# Antibody Fv variants against ribosomal protein bS20

The target was small ribosomal subunit protein bS20 from a Planctomycetota bacterium.

Target sequence: MPHTESAKKRLRQNEKRRLRNKARTTELKSVRKQVQRALHDGQPDQAAESARLLTKKVDQAAAKGTVHKNKAARWKSRIAKAVNKAKATAAAPKA

Starting Fv, with each chain numbered sequentially: VH: QVQLVQSGAEVKKPGASVKVSCKAFGYTDTHYFMHWVRQAPGQGLEWVGWINMLSGGTNYAQKFQGRVTMTRDTSISTAYMELSRLRSDDTAVYYCARFGHGIPGFAIWGQGTMVTVSS VL: DIQMTQSPSSVSASVGDRVTIACRASESIGYYLNWYQQRPGKAPQLLIYAASTLKSGVPSRFSGSGSGTDFTLTINSLQPEDFATYYCQQYLRSPYTFGGGTKLEIK

In silico complex, binder last:
């Protein structure tokens, strides 16, 4: 098969895509770290705000192909459960 | 060890605006929220709001909604609080504060900025 | 908004006394309660978080107790440096409201 200008163009575009995906992944890790810190520190309101931001960023990354949709779903589910547990503990104390 | 240093005292007339800065020194990242708390002379502490230093997202106490704007500039580790349409009962010391690492309480406070609103 | 009610608003006491300060939340806040000390002309300082956990470096004569809606700060054997104003604060959800304060004065 001949090496063509189409193959060279594809390589350049793959490198651009790789760099953009790396930047998105780094941003996701930062937001996840903020959620984890707020939960660890027992700050349910700040954890909920950070989780809302994470959900938005994860959905954007999944739409762009940076993160597989199954991984995105697992992250969102785990974070939502942790935030909901923290809120429920405060709202409905044991009798 | 993180230190918060605020801008100097301000004297304003009713109807004006004020913008207070709060610069963080020491080991800092953007994974925290900066809070603003005020105290009128001889009165108690009143929470104004927070800004997420990572995203710029804000949450304001309802009584300040529409008059307060919190912003940040991550490149210089600085948070800002702007309060508009000032009235005499906005006279107070304004503090920035943040939670300590692993401590769910305001372990780190700025020195306070006195804002005086008088005709 | 969650209202925080402190009592008493002021206390006169002597060095060596035991003092208790009460804080009541208008709804359950679990253990999401902080206590601060404020000396005149200074920013508040965190004493206790999570209702009962002493911040590092705070003297053991300070203790916190309670959960849900009723909380107490206790100072055993008052020292001269303890004469200040004390605030409780809930941090369960915004706005992170403070109690009205309790001024502790030397008798």
């Amino acid at each position: 098969m001949p090496h063509t200008e189409s193959a060279k163009k594809r390589l350049r575009q793959n490198e651009k895509r790789r760099l953009r995906n790396k930047a998105r992944t780094t941003e996701l890790k930062s937001v996840r770290k903020q959620v984890q810190r707020a939960l660890h520190d027992g700050q349910p309101d700040q954890a909920a705000e950070s989780a809302r931001l994470l959900t938005k960023k994860v959905d954007q990354a999944a739409a762009k192909g940076t993160v597989h949709k199954n991984k995105a779903a697992r992250w969102k589910s785990r974070i939502a459960k942790a935030v909901n547990k923290a809120k429920a503990t405060a709202a409905a104390p044991k009798a | 060890q993180v230190q918060l240093v605020q801008s100097g005292a301000e004297v304003k007339k009713p109807g004006a605006s004020v913008k207070v800065s709060c610069k963080a020194f020491g080991y800092t990242d953007t994974h925290y929220f900066m809070h603003w708390v005020r105290q009128a002379p001889g009165q108690g502490l009143e929470w104004v709001g927070w800004i997420n230093m990572l995203s710029g997202g804000t949450n304001y106490a309802q009584k300040f909604q529409g008059r307060v704007t919190m912003t940040r500039d991550t490149s210089i580790s600085t948070a800002y609080m702007e309060l508009s349409r000032l009235r005499s009962d906005d006279t107070a010391v304004y503090y920035c504060a943040r939670f300590g690492h692993g401590i769910p309480g305001f372990a780190i406070w700025g020195q306070g900025t006195m804002v005086t609103v008088s005709s | 908004d969650i209202q925080m009610t402190q009592s008493p608003s002021s206390v006169s006491a002597s060095v060596g006394d035991r003092v208790t300060i009460a804080c009541r939340a208008s709804e359950s806040i679990g253990y999401y309660l902080n206590w601060y000390q404020q000396r005149p002309g200074k920013a508040p300082q965190l004493l206790i978080y999570a209702a009962s956990t002493l911040k590092s470096g705070v003297p053991s004569r300070f203790s916190g107790s309670g959960s849900g809606t009723d909380f107490t700060l206790t100072i055993n054997s008052l020292q001269p440096e303890d004469f200040a104003t004390y605030y409780c604060q809930q941090y369960l959800r915004s706005p992170y409201t403070f109690g009205g304060g309790t001024k502790l004065e030397i008798k």

All structures and outcomes here were predicted computationally, and none was tested by experiment.

Trial 1. In the starting design, which served as the first template, heavy histidine 101 was changed to glutamine. Computed binding was essentially unchanged. The histidine, in CDR-H3, had only grazed target Arg37, and the glutamine made no lasting contact, so there was probably little to lose. The template kept its histidine.

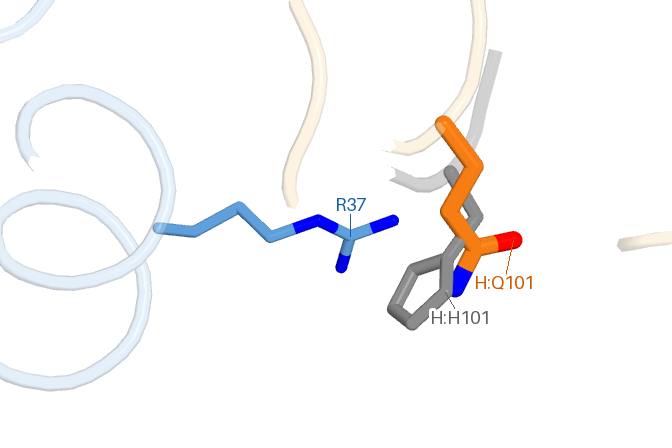
Heavy histidine 101 to glutamine beside target Arg37, with the old side chain in gray, the new one in orange and the target in blue. Dashes in these pictures mark polar contacts in a single prediction; the text goes by what most predictions agree on, which may be fewer bonds.

Trial 2. Heavy leucine 54 to isoleucine was combined with heavy serine 55 to aspartate, and the predicted effect was negative. These CDR-H2 neighbours had rested on helical target surface, Leu54 against Ser30, Val31 and Gln34, and Ser55 against Leu53. The variant could not be placed reliably on the target. A carboxylate beside a leucine may have been unfavorable, but the trial did not separate the substitutions.

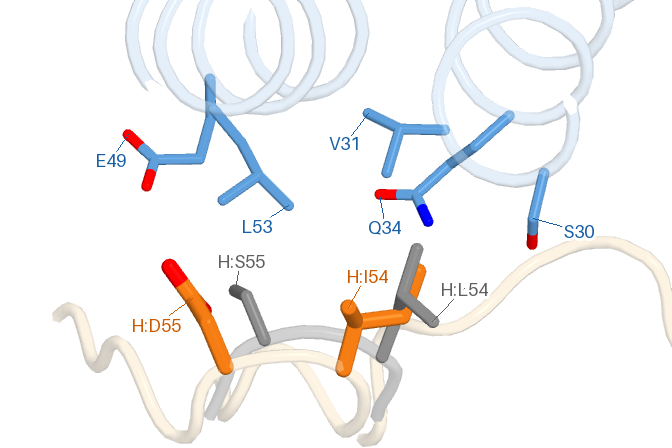
Heavy leucine 54 to isoleucine and serine 55 to aspartate, with target Ser30, Val31, Gln34, Glu49 and Leu53.

Trial 3. With heavy leucine 54 to isoleucine and heavy proline 104 to threonine, computed binding went down. Ile54 kept the leucine's partners and also reached target Leu53. In CDR-H3, the proline had brushed target Asp41, Gly42 and Gln43, whereas the threonine settled against Asp41. Nothing in these contacts clearly accounted for the decline.

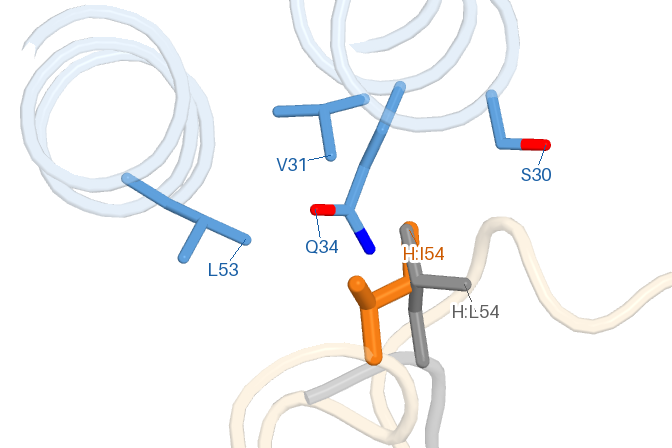
Heavy leucine 54 to isoleucine, with target Ser30, Val31, Gln34 and Leu53.

Trial 4. Heavy leucine 54 to serine, paired with light tyrosine 32 to histidine, had a negative predicted effect. The serine lost target Val31 and only skimmed Ser30 and Gln34. In CDR-L1, the histidine gave up the tyrosine's contact with target Pro44, stayed against Ala90, and hydrogen-bonded to the backbone of Gly42 and Ala90. Some contacts appeared elsewhere, while heavy Phe33 left target Glu49. Lost nonpolar packing may have outweighed the new polar bonds, though either substitution could have been responsible.

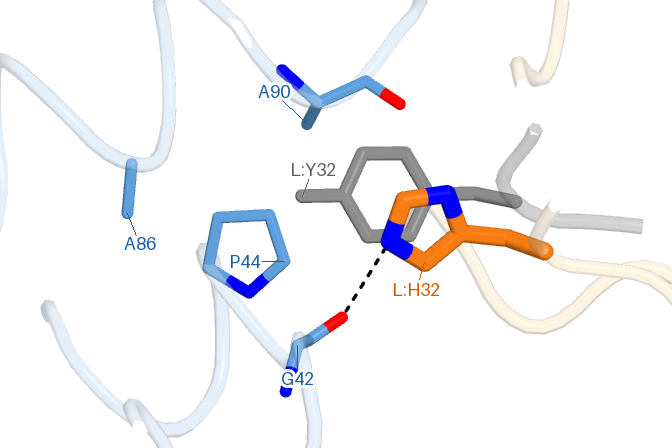
Light tyrosine 32 to histidine, with target Gly42, Pro44, Ala86 and Ala90.

Trial 5. Heavy histidine 31 was changed to arginine, and computed binding went up. The histidine, in CDR-H1, had lain against target Ser30 and Lys33. The arginine lay against Lys33 and Gln34 and made a backbone hydrogen bond with Gln34. That fit apparently outweighed the cost of bringing a positive charge near target Lys33 and Arg37. This variant became the template.

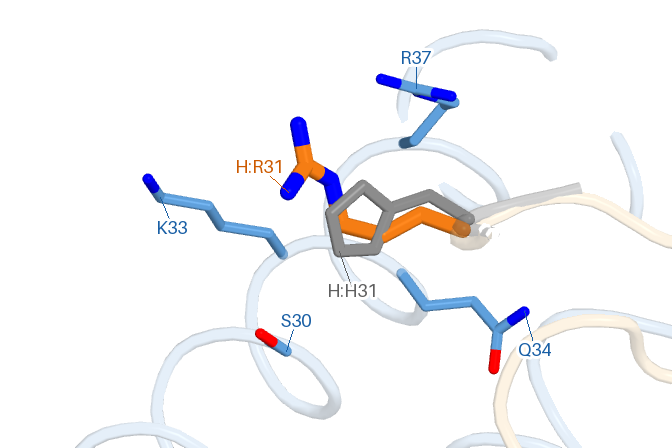
Heavy histidine 31 to arginine, with target Ser30, Lys33, Gln34 and Arg37.

Trial 6. For heavy proline 104 to tyrosine, the predicted effect was negative. The proline's glancing contact with target Asp41, Gly42 and Gln43 became firmer packing against Asp41 and Gly42. As with threonine, closer contact came without benefit, which suggested that proline's restricted backbone helped to shape CDR-H3.

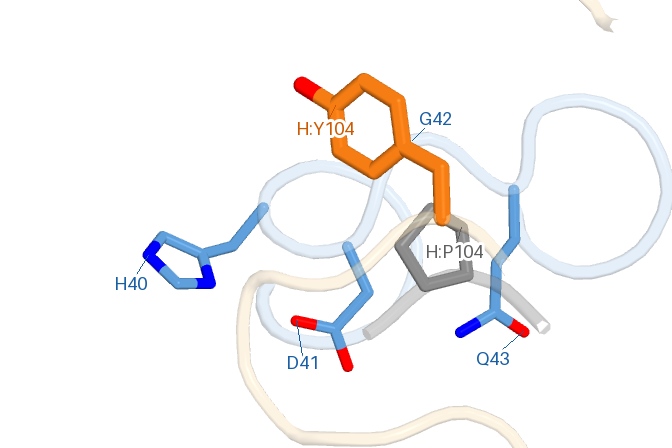
Heavy proline 104 to tyrosine, with target His40, Asp41, Gly42 and Gln43.

Trial 7. Changing heavy threonine 30 to leucine brought computed binding down. Both residues scarcely reached target Gln34, but neighbouring heavy Arg31 lost its backbone hydrogen bond with that glutamine. The leucine may therefore have acted indirectly, by shifting CDR-H1.

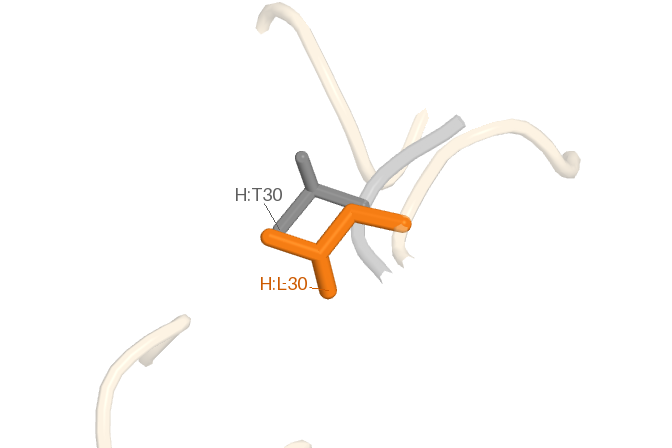
Heavy threonine 30 to leucine, with no target residue near enough to be drawn.

Trial 8. Heavy leucine 54 was changed to methionine, with a negative predicted effect. The methionine kept target Ser30, Val31 and Gln34 and extended to Leu53, but the backbone hydrogen bond between heavy Arg31 and target Gln34 disappeared. A longer, more flexible side chain may have disturbed the fit around that glutamine.

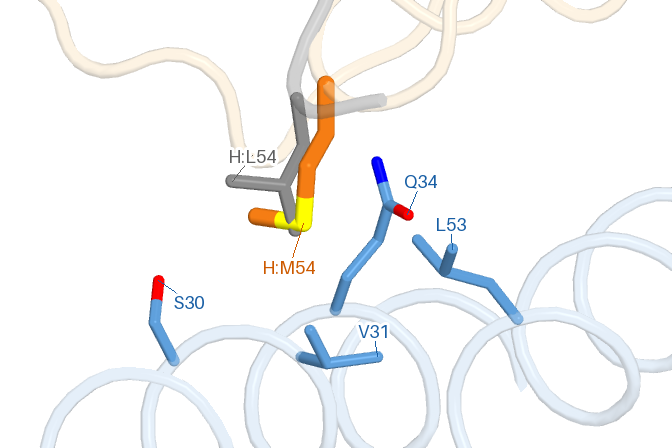
Heavy leucine 54 to methionine, with target Ser30, Val31, Gln34 and Leu53.

Trial 9. When heavy leucine 54 to isoleucine was tried alone, computed binding went down. The isoleucine held target Val31 and Gln34 but lost Ser30. Gains elsewhere did not compensate: heavy Pro104 met target Asp41, and light Ser94 and Tyr96 hydrogen-bonded to target Asp45 and Gln46, respectively. Since isoleucine matches leucine in size but branches nearer the backbone, the site seemed to select for shape as well as hydrophobicity.

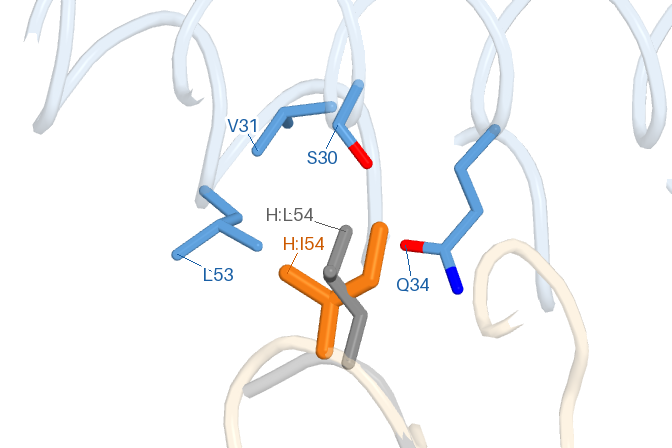
Heavy leucine 54 to isoleucine, shown against target Ser30, Val31, Gln34 and Leu53.

Trial 10. The predicted effect of heavy phenylalanine 99 to isoleucine was positive. The ring, in CDR-H3, had leaned on target Gln43, and the isoleucine engaged both Gln43 and Asp41. Heavy His35 also gained a hydrogen bond to target Gln46, while target Arg37 picked up packing from heavy Tyr32 and a hydrogen bond from heavy His101. Removing the bulky ring plausibly let the heavy chain seat more closely. Ile99 joined Arg31 in the template.

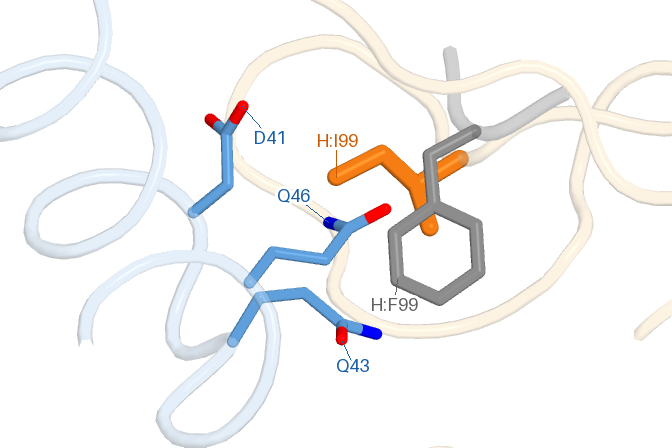
Heavy phenylalanine 99 to isoleucine, with target Asp41, Gln43 and Gln46.

Trial 11. Heavy leucine 54 to aspartate was combined with light glycine 30 to phenylalanine, and computed binding went down sharply. The leucine had covered target Ser30, Val31 and Gln34, and the CDR-L1 glycine had just reached target Ala90. No dependable binding arrangement emerged for the variant. Burying a charge against valine and crowding a ring into a glycine's place were both plausible causes, and could not be told apart.

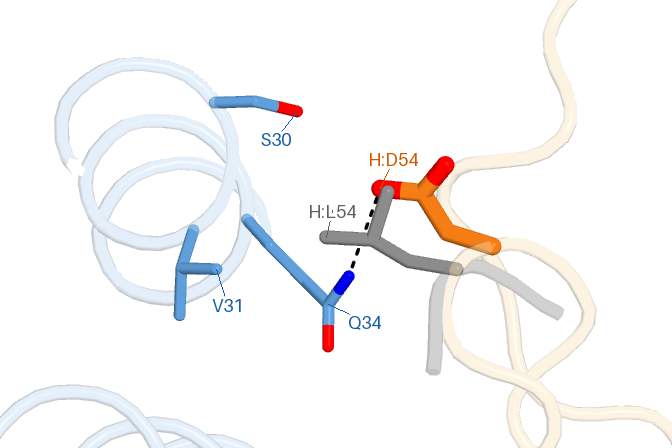
Heavy leucine 54 to aspartate, with target Ser30, Val31 and Gln34.

Trial 12. Together, heavy aspartate 29 to tyrosine and heavy phenylalanine 33 to leucine had a strongly negative predicted effect. Phe33 had spanned target Gln34, Gln46 and Glu49. Asp29 had no persistent partner in this template, although it had formed a salt bridge with target Arg37 in the starting design. The variant's placement was too uncertain to read new contacts. Losing the broad aromatic face may have been costly, but the change at position 29 could also have contributed.

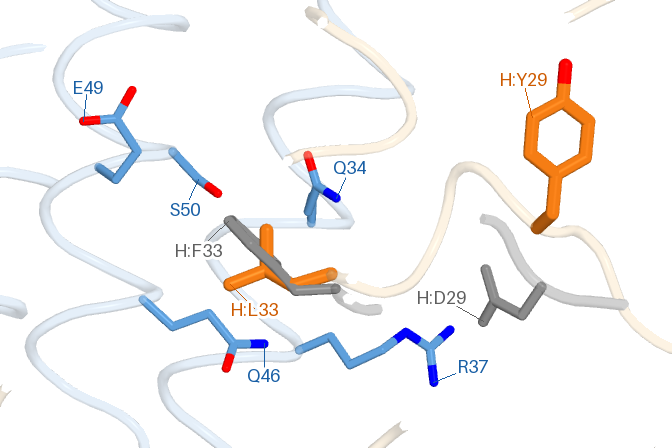
Heavy phenylalanine 33 to leucine and aspartate 29 to tyrosine, with target Gln34, Arg37, Gln46, Glu49 and Ser50.

Trial 13. Heavy isoleucine 103 to histidine and light serine 52 to lysine left computed binding about level. Heavy position 103 only brushed target Asp41 with either residue, and the CDR-L2 lysine just reached target Ala95, where the serine had made no stable contact. Heavy Tyr32 and His101 let go of target Arg37, and heavy Arg31 and Arg98 came near positive target side chains, with little apparent net cost. Neither substitution was kept.

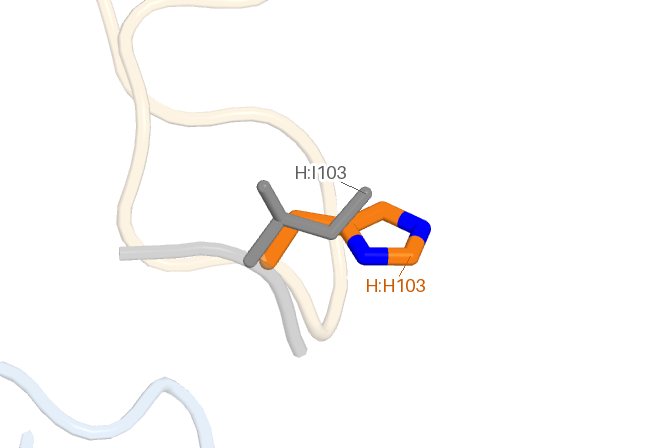
Heavy isoleucine 103 to histidine, with no target residue close enough to appear.

Trial 14. With heavy arginine 31 to tryptophan and light tyrosine 96 to threonine, computed binding went down. The tryptophan kept target Lys33 and the backbone hydrogen bond with Gln34, but lost the arginine's packing against Gln34 and Arg37. In CDR-L3, the tyrosine had hydrogen-bonded to target Gln43 and Asp45, whereas the shorter threonine held neither. Light Ser94 lost its bond to Asp45 too. Despite some new contacts elsewhere, releasing this polar patch probably hurt, though the tryptophan's share was unknown.

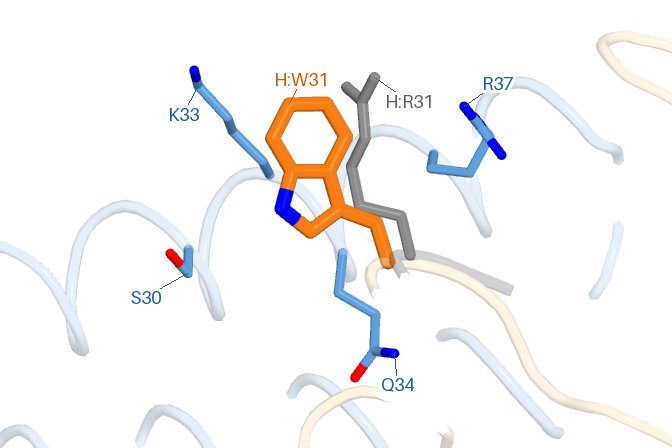
Heavy arginine 31 to tryptophan, with target Ser30, Lys33, Gln34 and Arg37.

Trial 15. Heavy threonine 30 to asparagine, paired with light tyrosine 96 to arginine, had a positive predicted effect. The asparagine, like the threonine, hardly met target Gln34. The arginine preserved the hydrogen bond to target Gln43 and replaced the tyrosine's contacts on Asp45 with a salt bridge. Meanwhile, heavy Tyr32 and His101 lost target Arg37, heavy Pro104 lost a backbone hydrogen bond with target Gln43, and heavy Arg31 and Arg98 approached like charges. The salt bridge was the likeliest source of the gain, but it was not tested alone. Both substitutions were kept.

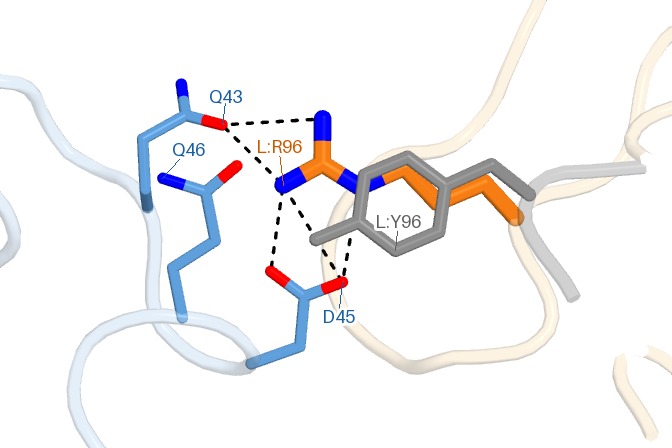
Light tyrosine 96 to arginine, with target Gln43, Asp45 and Gln46.

This last template was the best design overall, differing from the start by heavy Asn30, Arg31 and Ile99 and light Arg96. Its predicted binding was far better than that of the starting Fv, and its interface was modelled with confidence.

Final sequence: VH: QVQLVQSGAEVKKPGASVKVSCKAFGYTDNRYFMHWVRQAPGQGLEWVGWINMLSGGTNYAQKFQGRVTMTRDTSISTAYMELSRLRSDDTAVYYCARIGHGIPGFAIWGQGTMVTVSS VL: DIQMTQSPSSVSASVGDRVTIACRASESIGYYLNWYQQRPGKAPQLLIYAASTLKSGVPSRFSGSGSGTDFTLTINSLQPEDFATYYCQQYLRSPRTFGGGTKLEIK

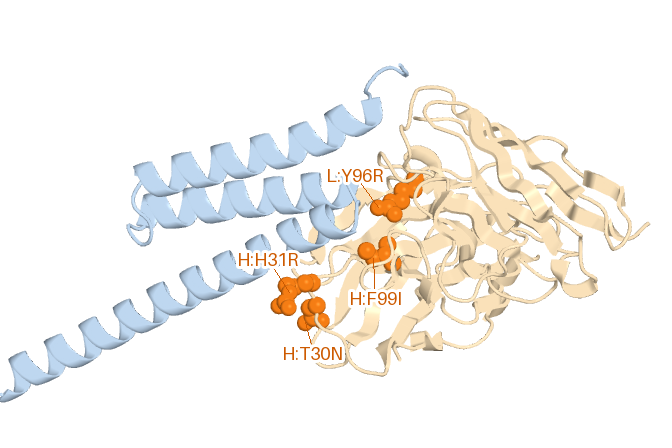
The whole final complex, with the target in pale blue, the Fv in pale orange and side chains that differ from the start as orange spheres.

On the target helix bearing Ser30, Val31 and Gln34, the predictions favored leucine at heavy 54, even over isoleucine or methionine. Target Gln34 was further held by hydrogen bonds with heavy Asn52 and Arg31, and by the aromatic ring of heavy Phe33, which also reached target Gln46 and Glu49. Heavy Asp29 offered an opposite charge to target Arg37. Near target Asp41 and Gln43, a branched aliphatic residue at heavy 99 was preferred to phenylalanine. Target Gln43 and Asp45 appeared to suit a long hydrogen-bond donor at light 96, probably best a positive one, while light Tyr32 and Leu92 covered target Pro44 and Ala90.

The predictions argued against leucine at heavy 30 and against replacing heavy Pro104. On the weaker evidence of paired substitutions, they also disfavored small polar or acidic residues at heavy 54, aspartate at heavy 55, loss of the ring at heavy 33 and a short side chain at light 96. Extra contact alone did not reliably raise computed binding, and shape and polar pairing seemed to matter more.